# Side-chain changes in a minibinder against a Saccharibacteria NUDIX protein

The target is a NUDIX domain-containing protein from Candidatus Saccharibacteria, and the sequence used may be a single domain of it. The modelled binding site spreads across several strands, a helix and the neighbouring loops.

Target sequence: MQIKSPYYRVSVKAKINFNGKILLVKEDGKKWDLPGGGVEHYETIDEALKRELTEEIGVSDFIITSGPKVFKMIDRSANRPLIFIVYELKLDPTTKFHPSDNVEIGLFDPGKIQDTVSYSPGYSDYIRE

Starting minibinder, 81 residues: GLKIEVDLEYPEGFTEEDVEKLRDDIDYENIKKKAKSLAETWFKRKGIEPSEENRKELTKRFLLAVAYAYIEALEELGELQ

Folding the sequences together gives this model.
């Protein structure tokens, strides 16, 4: 077996239950997904998680309550592997969000989430729980 | 004894040696650094000062899970022989 891909991609994601609702983001009008993004080569997973949450939704304080979970994903546009590393987080109930210009925030009751990413059944089920 | 319970997927018999054989194909050094960080975060969250053996074991489990996920994705894409 031989693997030929120098373009290893890892994303860190946060599953946040905020006051009983699941926090999702829609970037550039695309489908709803967990907040987070690519881990840069120079940073740890923790550093990337904090950077991405700060950049996307303006949150820098959080507590990891569970995880990580590792999900196989595929970047169909680039035809290459994506790996999602997902932590469950808790935020202060009074947290205010400051999304970046290209990010829309949604708070959804579990089971009432539509138009989400569907990279794999395991991931799709997980983000709706 | 400390029992490390994590829900990670990789096949029985998949080893660090298997991952090392692919080192030039999967950015092995970067994956190792990420696995160490994942393990450190897990122990910190649990409030545990791990033994060196436990630290190495959890790091290995994260390395195997990430590498296996990467390999599976390549197989699905038809990029493996």
């Amino acid at each position: 077996m031989q693997i030929k891909s120098p373009y290893y991609r890892v994303s860190v994601k946060a599953k946040i239950n905020f006051n009983g609702k699941i926090l999702l983001v829609k970037e550039d009008g695309k489908k709803w997904d967990l907040p987070g993004g690519g881990v840069e080569h120079y940073e740890t997973i923790d550093e990337a998680l904090k950077r991405e949450l700060t950049e996307e939704i303006g949150v820098s304080d959080f507590i990891i309550t569970s995880g990580p979970k590792v999900f196989k994903m595929i970047d169909r546009s680039a035809n290459r592997p994506l790996i999602f590393i997902v932590y469950e987080l808790k935020l202060d109930p009074t947290t205010k969000f400051h999304p970046s210009d290209n990010v829309e925030i949604g708070l959804f009751d579990p089971g009432k989430i539509q138009d989400t990413v569907s990279y794999s059944p395991g991931y799709s089920d997980y983000i709706r729980e | 004894g400390l029992k490390i319970e994590v829900d990670l997927e990789y096949p029985e018999g998949f080893t660090e040696e298997d991952v090392e054989k692919l080192r030039d194909d999967i950015d092995y050094e970067n994956i190792k650094k990420k696995a160490k960080s994942l393990a450190e975060t897990w122990f910190k969250r649990k409030g545990i000062e791990p033994s060196e053996e436990n630290r190495k074991e959890l790091t290995k489990r994260f390395l195997l899970a990430v590498a296996y996920a990467y390999i599976e994705a390549l197989e699905e894409l038809g990029e493996l022989q």

All structures and rankings here come from computation, and no affinity has been measured. Each variant is compared with the parent sequence, meaning the best design up to that point.

## Leu77Gln

Binder Leu77, in helix 3, rests against target Ile74, Asn79, Arg80 and Pro81. With glutamine there, predicted binding is weaker, so leucine stays. The variant has no reliable placement on the target. A polar amide probably suits the Ile74 and Pro81 surfaces less well than leucine's hydrocarbon.

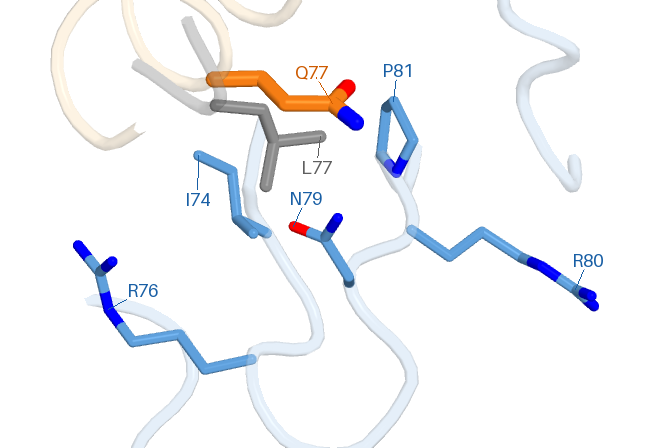
Leu77Gln near target Ile74, Asn79, Arg80 and Pro81, with the old side chain gray, the new one orange and target residues blue. Dashes in these pictures mark polar contacts in a single prediction; a bond that most other predictions lack is treated as absent in the text.

## Asp25Glu

Asp25 sits in a binder loop and touches target Ile3. Lengthening it to glutamate leaves predicted binding essentially unchanged, and the parent sequence stands. Glu25 makes no lasting target contact, which suggests that the Ile3 contact matters little.

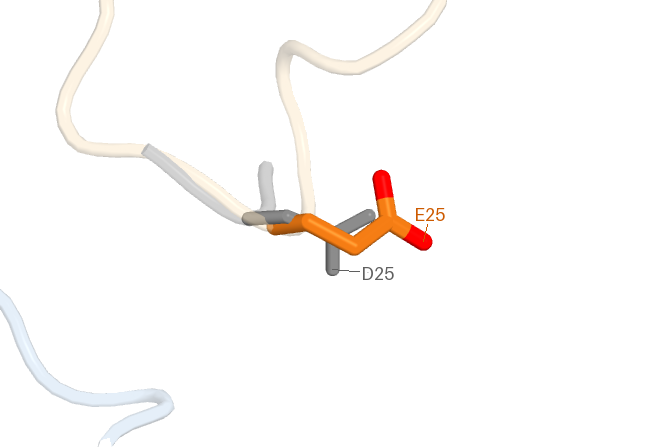
Asp25Glu with the old binder overlaid on the new pose, and no target residue near enough to draw.

## Lys34Arg

Lys34, in binder helix 2, lies against target Val39. Arginine is predicted to improve binding and joins the parent sequence. It touches the same valine and keeps the positive charge, so the contacts leave the gain unexplained. Its broader guanidinium group may fit this target loop better.

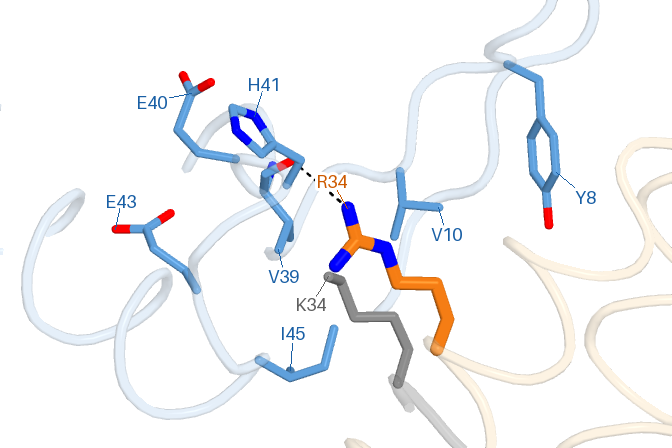
Lys34Arg beside target Val39, Glu40, His41 and Glu43.

## Tyr70Phe

This mutation removes the hydroxyl from Tyr70 in binder helix 3, which contacts target Tyr8 and Pro81. Predicted binding is much weaker, and tyrosine is retained. The complex cannot be modelled with confidence. A polar role for the hydroxyl is plausible, since Tyr70 hydrogen-bonds to target Ser5 in the starting design, but that bond is not seen in the current parent sequence.

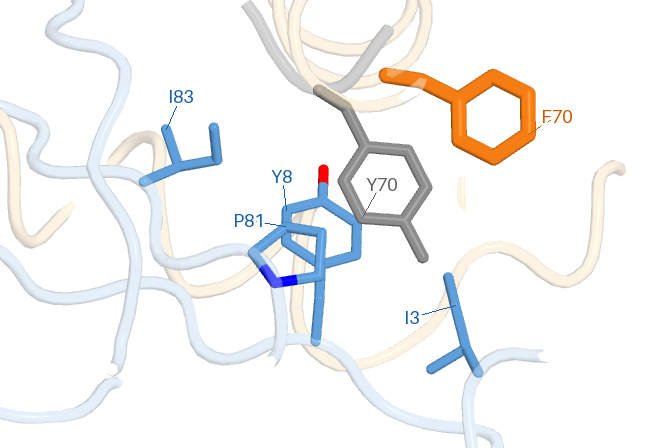
Tyr70Phe overlaid on the earlier pose, with target Ile3, Tyr8, Pro81 and Ile83.

## Ser37Arg

Ser37, in binder helix 2, hydrogen-bonds to the backbone of target Ile45. The arginine variant is far inferior by the score and is dropped, with no dependable bound structure to inspect. Ile45 lies at the start of a target helix, where a bulky, positive side chain probably fits poorly.

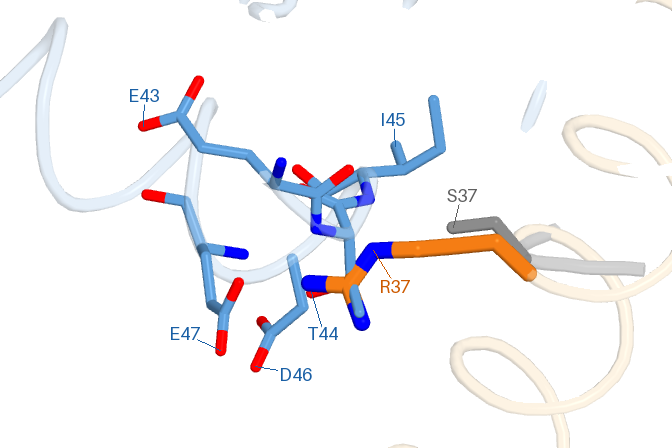
Ser37Arg overlaid on the earlier pose, beside target Glu43, Thr44, Ile45 and Asp46.

## Tyr70Ile

Here isoleucine replaces the binder ring that meets target Tyr8 and Pro81. The change is computed to be strongly unfavorable, so Tyr70 stays. The variant's placement is uncertain. Taken with the phenylalanine result, this suggests that hydrophobicity alone is insufficient and that the whole phenol group matters.

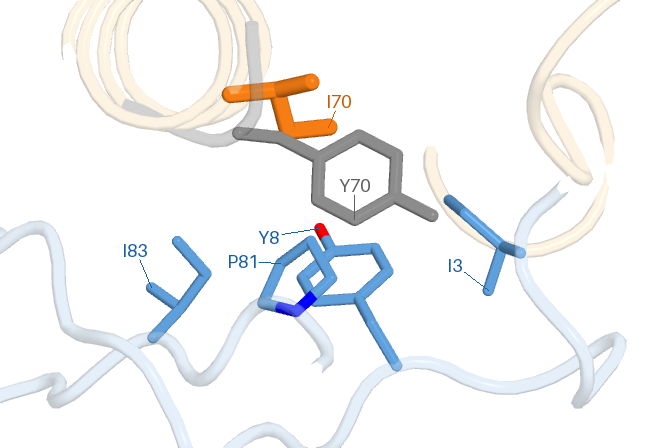
Tyr70Ile on the earlier pose, near target Tyr8, Pro81 and Ile83.

## Arg45Lys

Arg45 reaches from binder helix 2 to target Ile64. Lysine is predicted to impair binding severely and is not adopted. No trustworthy complex emerges. Because both residues are positive, arginine's reach or flat guanidinium group is the likelier requirement.

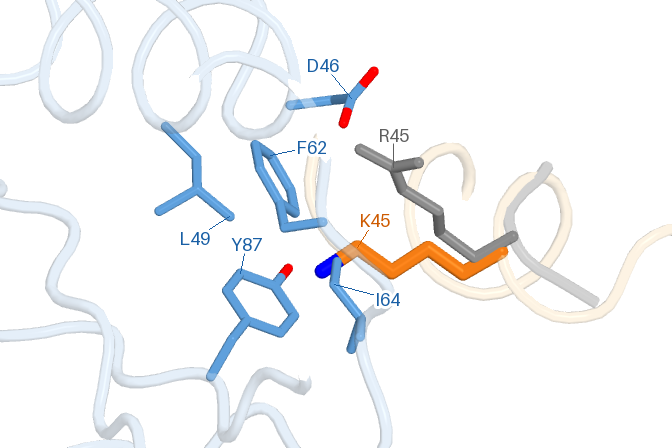
Arg45Lys on the earlier pose, with target Asp46, Phe62, Ile64 and Tyr87.

## Leu77Trp

Tryptophan puts a large ring where binder Leu77 meets target Ile74, Asn79, Arg80 and Pro81. Predicted binding becomes far weaker, and leucine remains. The new contacts cannot be assigned reliably. Since glutamine also loses ground, this patch seems to need both nonpolar character and moderate size.

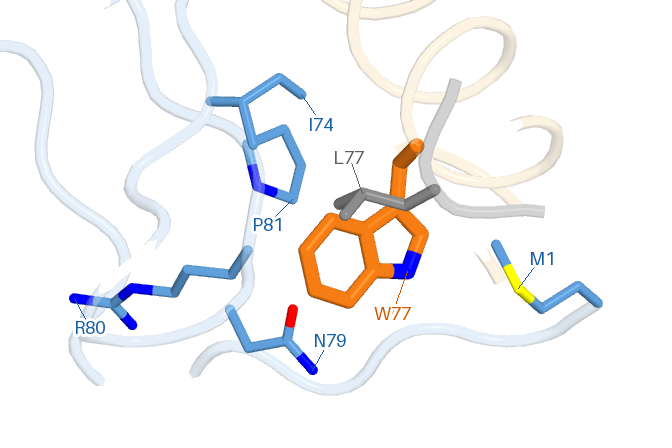
Leu77Trp among target Met1, Ile74, Asn79, Arg80 and Pro81.

## Glu76Arg

Glu76, in binder helix 3, forms salt bridges with target Lys72 and Arg76 and touches target Ile74. Reversing its charge is computed to be highly unfavorable, so glutamate is kept. The model settles on no convincing arrangement, probably because attraction to these basic residues turns into repulsion.

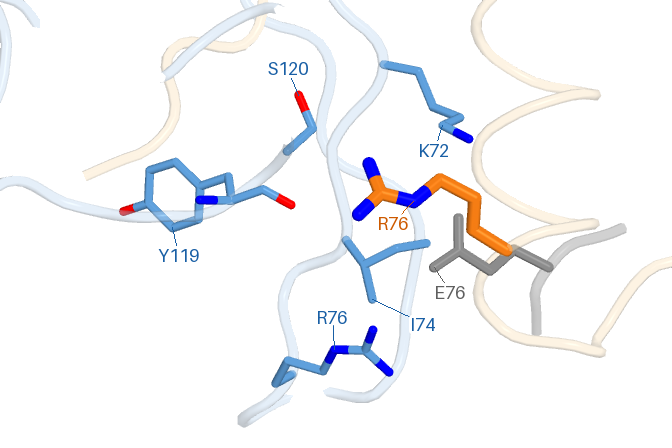
Binder Glu76Arg on the earlier pose, facing target Lys72, Ile74 and Arg76.

## Glu72Arg

One helical turn away, binder Glu72 lies against target Lys72. With arginine, the design is much inferior by the score and is set aside. Its binding geometry is unresolved. Although Glu72 makes no salt bridge in the model, a positive charge so near the lysine is likely to be repelled.

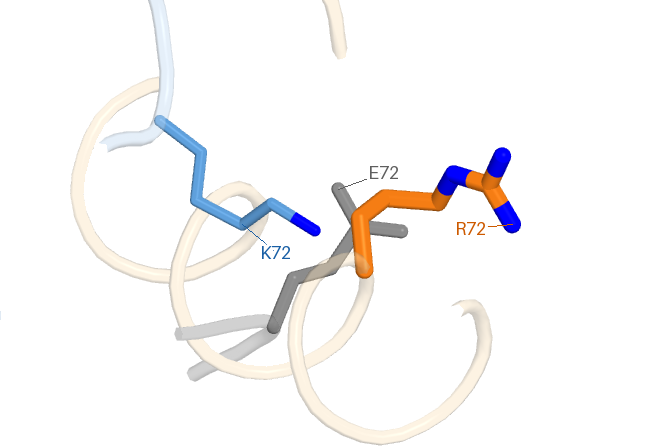
Binder Glu72Arg on the earlier pose, next to target Lys72.

## Trp42Tyr

Trp42, in binder helix 2, only grazes target Gly67 and Pro68. Tyrosine gives weaker predicted binding, so tryptophan stays. The variant cannot be placed with confidence, and such slight original contacts do not explain the loss. The larger ring might help support the binder's own fold.

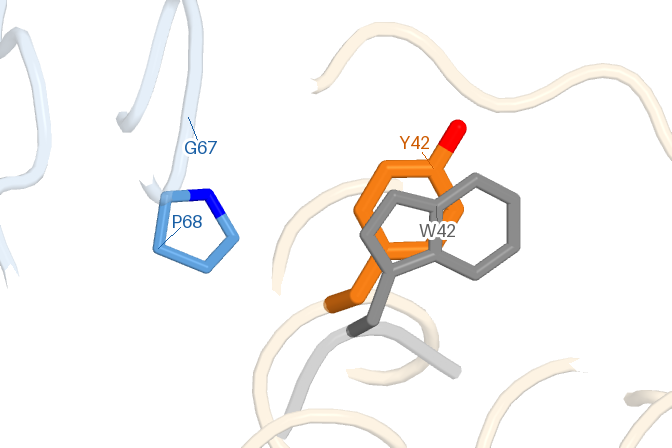
Trp42Tyr beside target Gly67 and Pro68.

## Ser37Asp

Aspartate replaces the binder serine that hydrogen-bonds to the backbone of target Ile45. Predicted binding is much stronger, and Asp37 is carried forward alongside Arg34.

Asp37 keeps the backbone bond and also nestles against target Thr44 and Ile45. The start of a helix offers free backbone NH groups and a partial positive charge, which would suit a short carboxylate and disfavor the arginine tried earlier.

Other contacts shift too. Binder Asn30 gains a backbone hydrogen bond with target Tyr8, and binder Arg45 meets target Phe62 while approaching the like-charged Lys50. Binder Arg34 and Leu38 lose touch with target Val39 and Pro68, respectively.

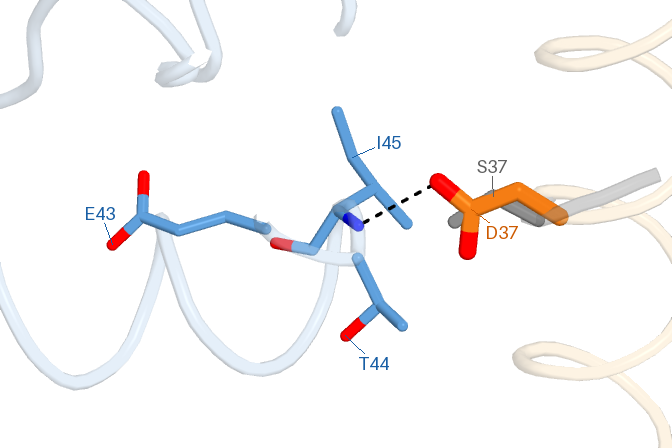
Ser37Asp beside target Glu43, Thr44 and Ile45.

## Asp37Pro

Proline now replaces binder Asp37, which touches target Thr44 and bonds to the Ile45 backbone. This is predicted to impair binding greatly, and aspartate is retained. There is no credible bound model, but proline's side chain cannot make that hydrogen bond, and it may also distort helix 2.

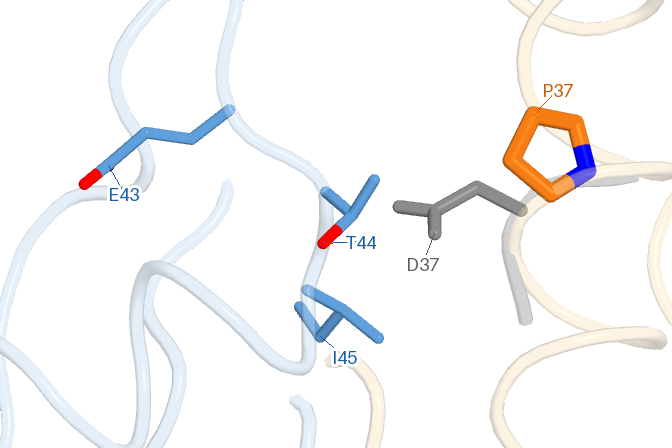
Asp37Pro on the earlier pose, with target Glu43, Thr44 and Ile45.

## Thr41Ser

Thr41, in binder helix 2, contacts target Asp46. Serine scores about the same, so the parent sequence keeps threonine. Ser41 hydrogen-bonds to Asp46, while binder Lys44 and Arg45 lose their salt bridges to it. The backbone bond between binder Asn30 and target Tyr8 also disappears. These changes may roughly cancel.

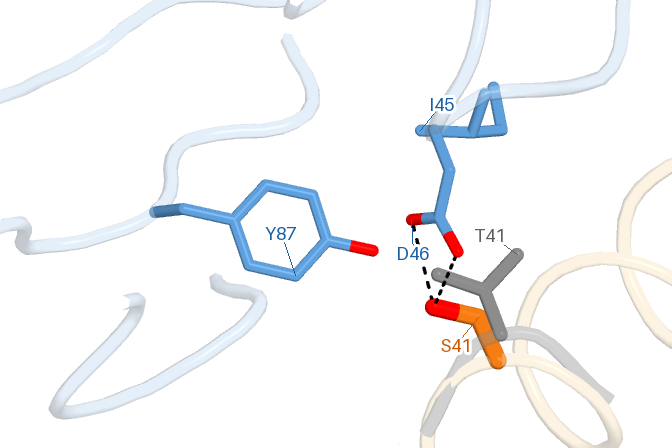
Thr41Ser near target Ile45, Asp46 and Tyr87.

## Ala69Gln

Ala69, in binder helix 3, sits against target Lys72 and Ile83. Glutamine is computed to be very unfavorable and is not kept. Its contacts are uncertain, but the helix probably lies too close to the target strands to accommodate a longer, polar side chain.

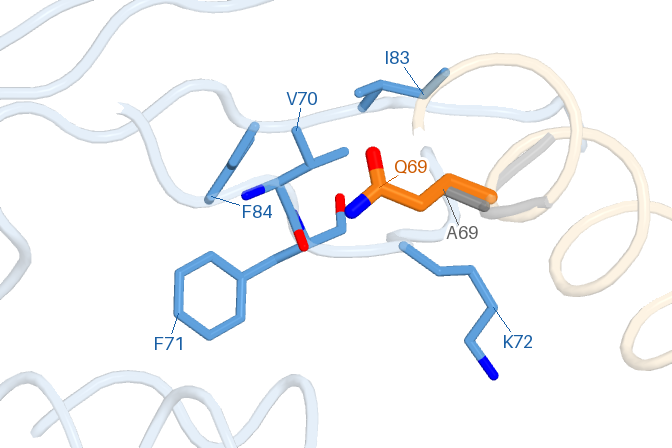
Ala69Gln on the earlier pose, facing target Val70, Lys72 and Ile83.

## Asp27Met

Asp27 begins binder helix 2 and touches target Tyr8. Predicted binding is far weaker with methionine, so aspartate remains. No well-defined complex results. A short carboxylate may stabilize the start of the helix or offer polar contacts to the target loop, roles that methionine would fill poorly.

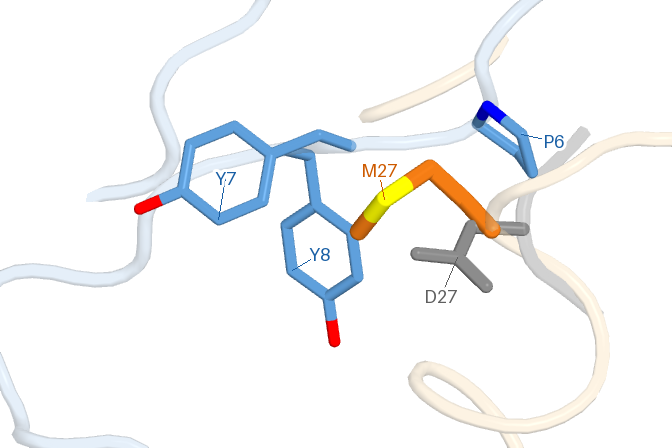
Asp27Met on the earlier pose, beside target Pro6, Tyr7 and Tyr8.

## Ile26Pro

Ile26 lies in the binder loop just before helix 2 and has no persistent target contact. The proline variant is superior by the score and becomes the parent sequence.

Pro26 has no stable target contact either, but its neighbours gain some. Binder Asp27 now hydrogen-bonds to the backbone of target Tyr7 and Tyr8, and binder Asn30 touches target Pro6. Asn30 loses its backbone bond with Tyr8, and binder Val66 and Tyr70 lose contact with target Val70 and Ile83, respectively. Proline plausibly acts indirectly, stiffening the loop so that Asp27 is better positioned.

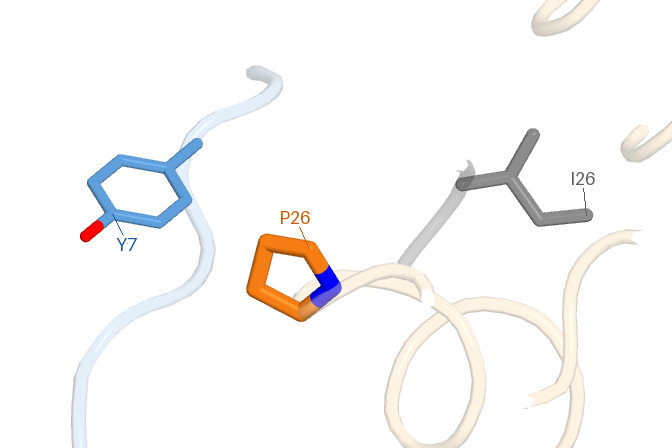
Ile26Pro near target Tyr7, with the old binder overlaid on the new pose.

## Ile26Pro, Lys34Arg and Ser37Asp together

The best design in the series carries these three mutations. Its predicted binding is much stronger than that of the starting design, and its interface is modelled with confidence.

Final sequence: GLKIEVDLEYPEGFTEEDVEKLRDDPDYENIKKRAKDLAETWFKRKGIEPSEENRKELTKRFLLAVAYAYIEALEELGELQ

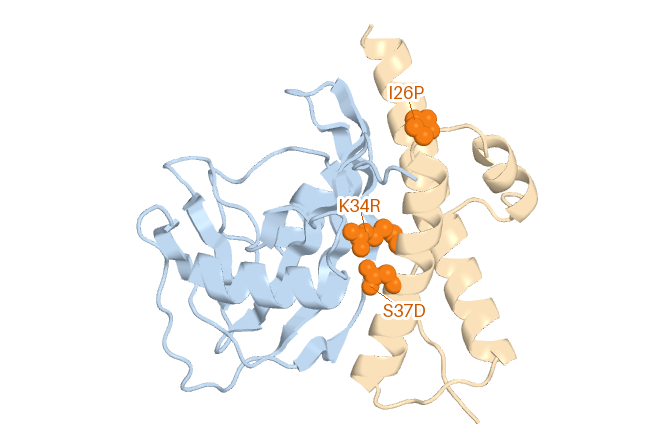
The whole final complex, with the target pale blue, the binder pale orange and the side chains changed by Ile26Pro, Lys34Arg and Ser37Asp as orange spheres.

## What this target wants from a binder

Along binder helix 2, the predictions favor polar side chains that engage the target's backbone. Asp37, the source of the largest predicted gain, meets the helix beginning at target Ile45. Binder Asp27 bonds to target Tyr7 and Tyr8, apparently helped by the preceding proline. Arginine is preferred over lysine at binder position 34, where the final model bonds it to the backbone of target Glu40 and Glu43. The same holds at position 45, where it pairs with target Asp46 and lies against Phe62 and Ile64.

Along binder helix 3, they favor closely matched shapes: a small alanine at 69, tyrosine at 70 against target Tyr8 and Pro81, and leucine at 77 by target Ile74 and Pro81. Glutamates at binder positions 72 and 76 complement target Lys72.

Conservative swaps at binder positions 25 and 41 make little computed difference. The predictions disfavor arginine at 37, 72 or 76, proline at 37, methionine at 27 and extra bulk at 69 or 77. They also argue against making Leu77 polar, shrinking Trp42 or removing the hydroxyl of Tyr70.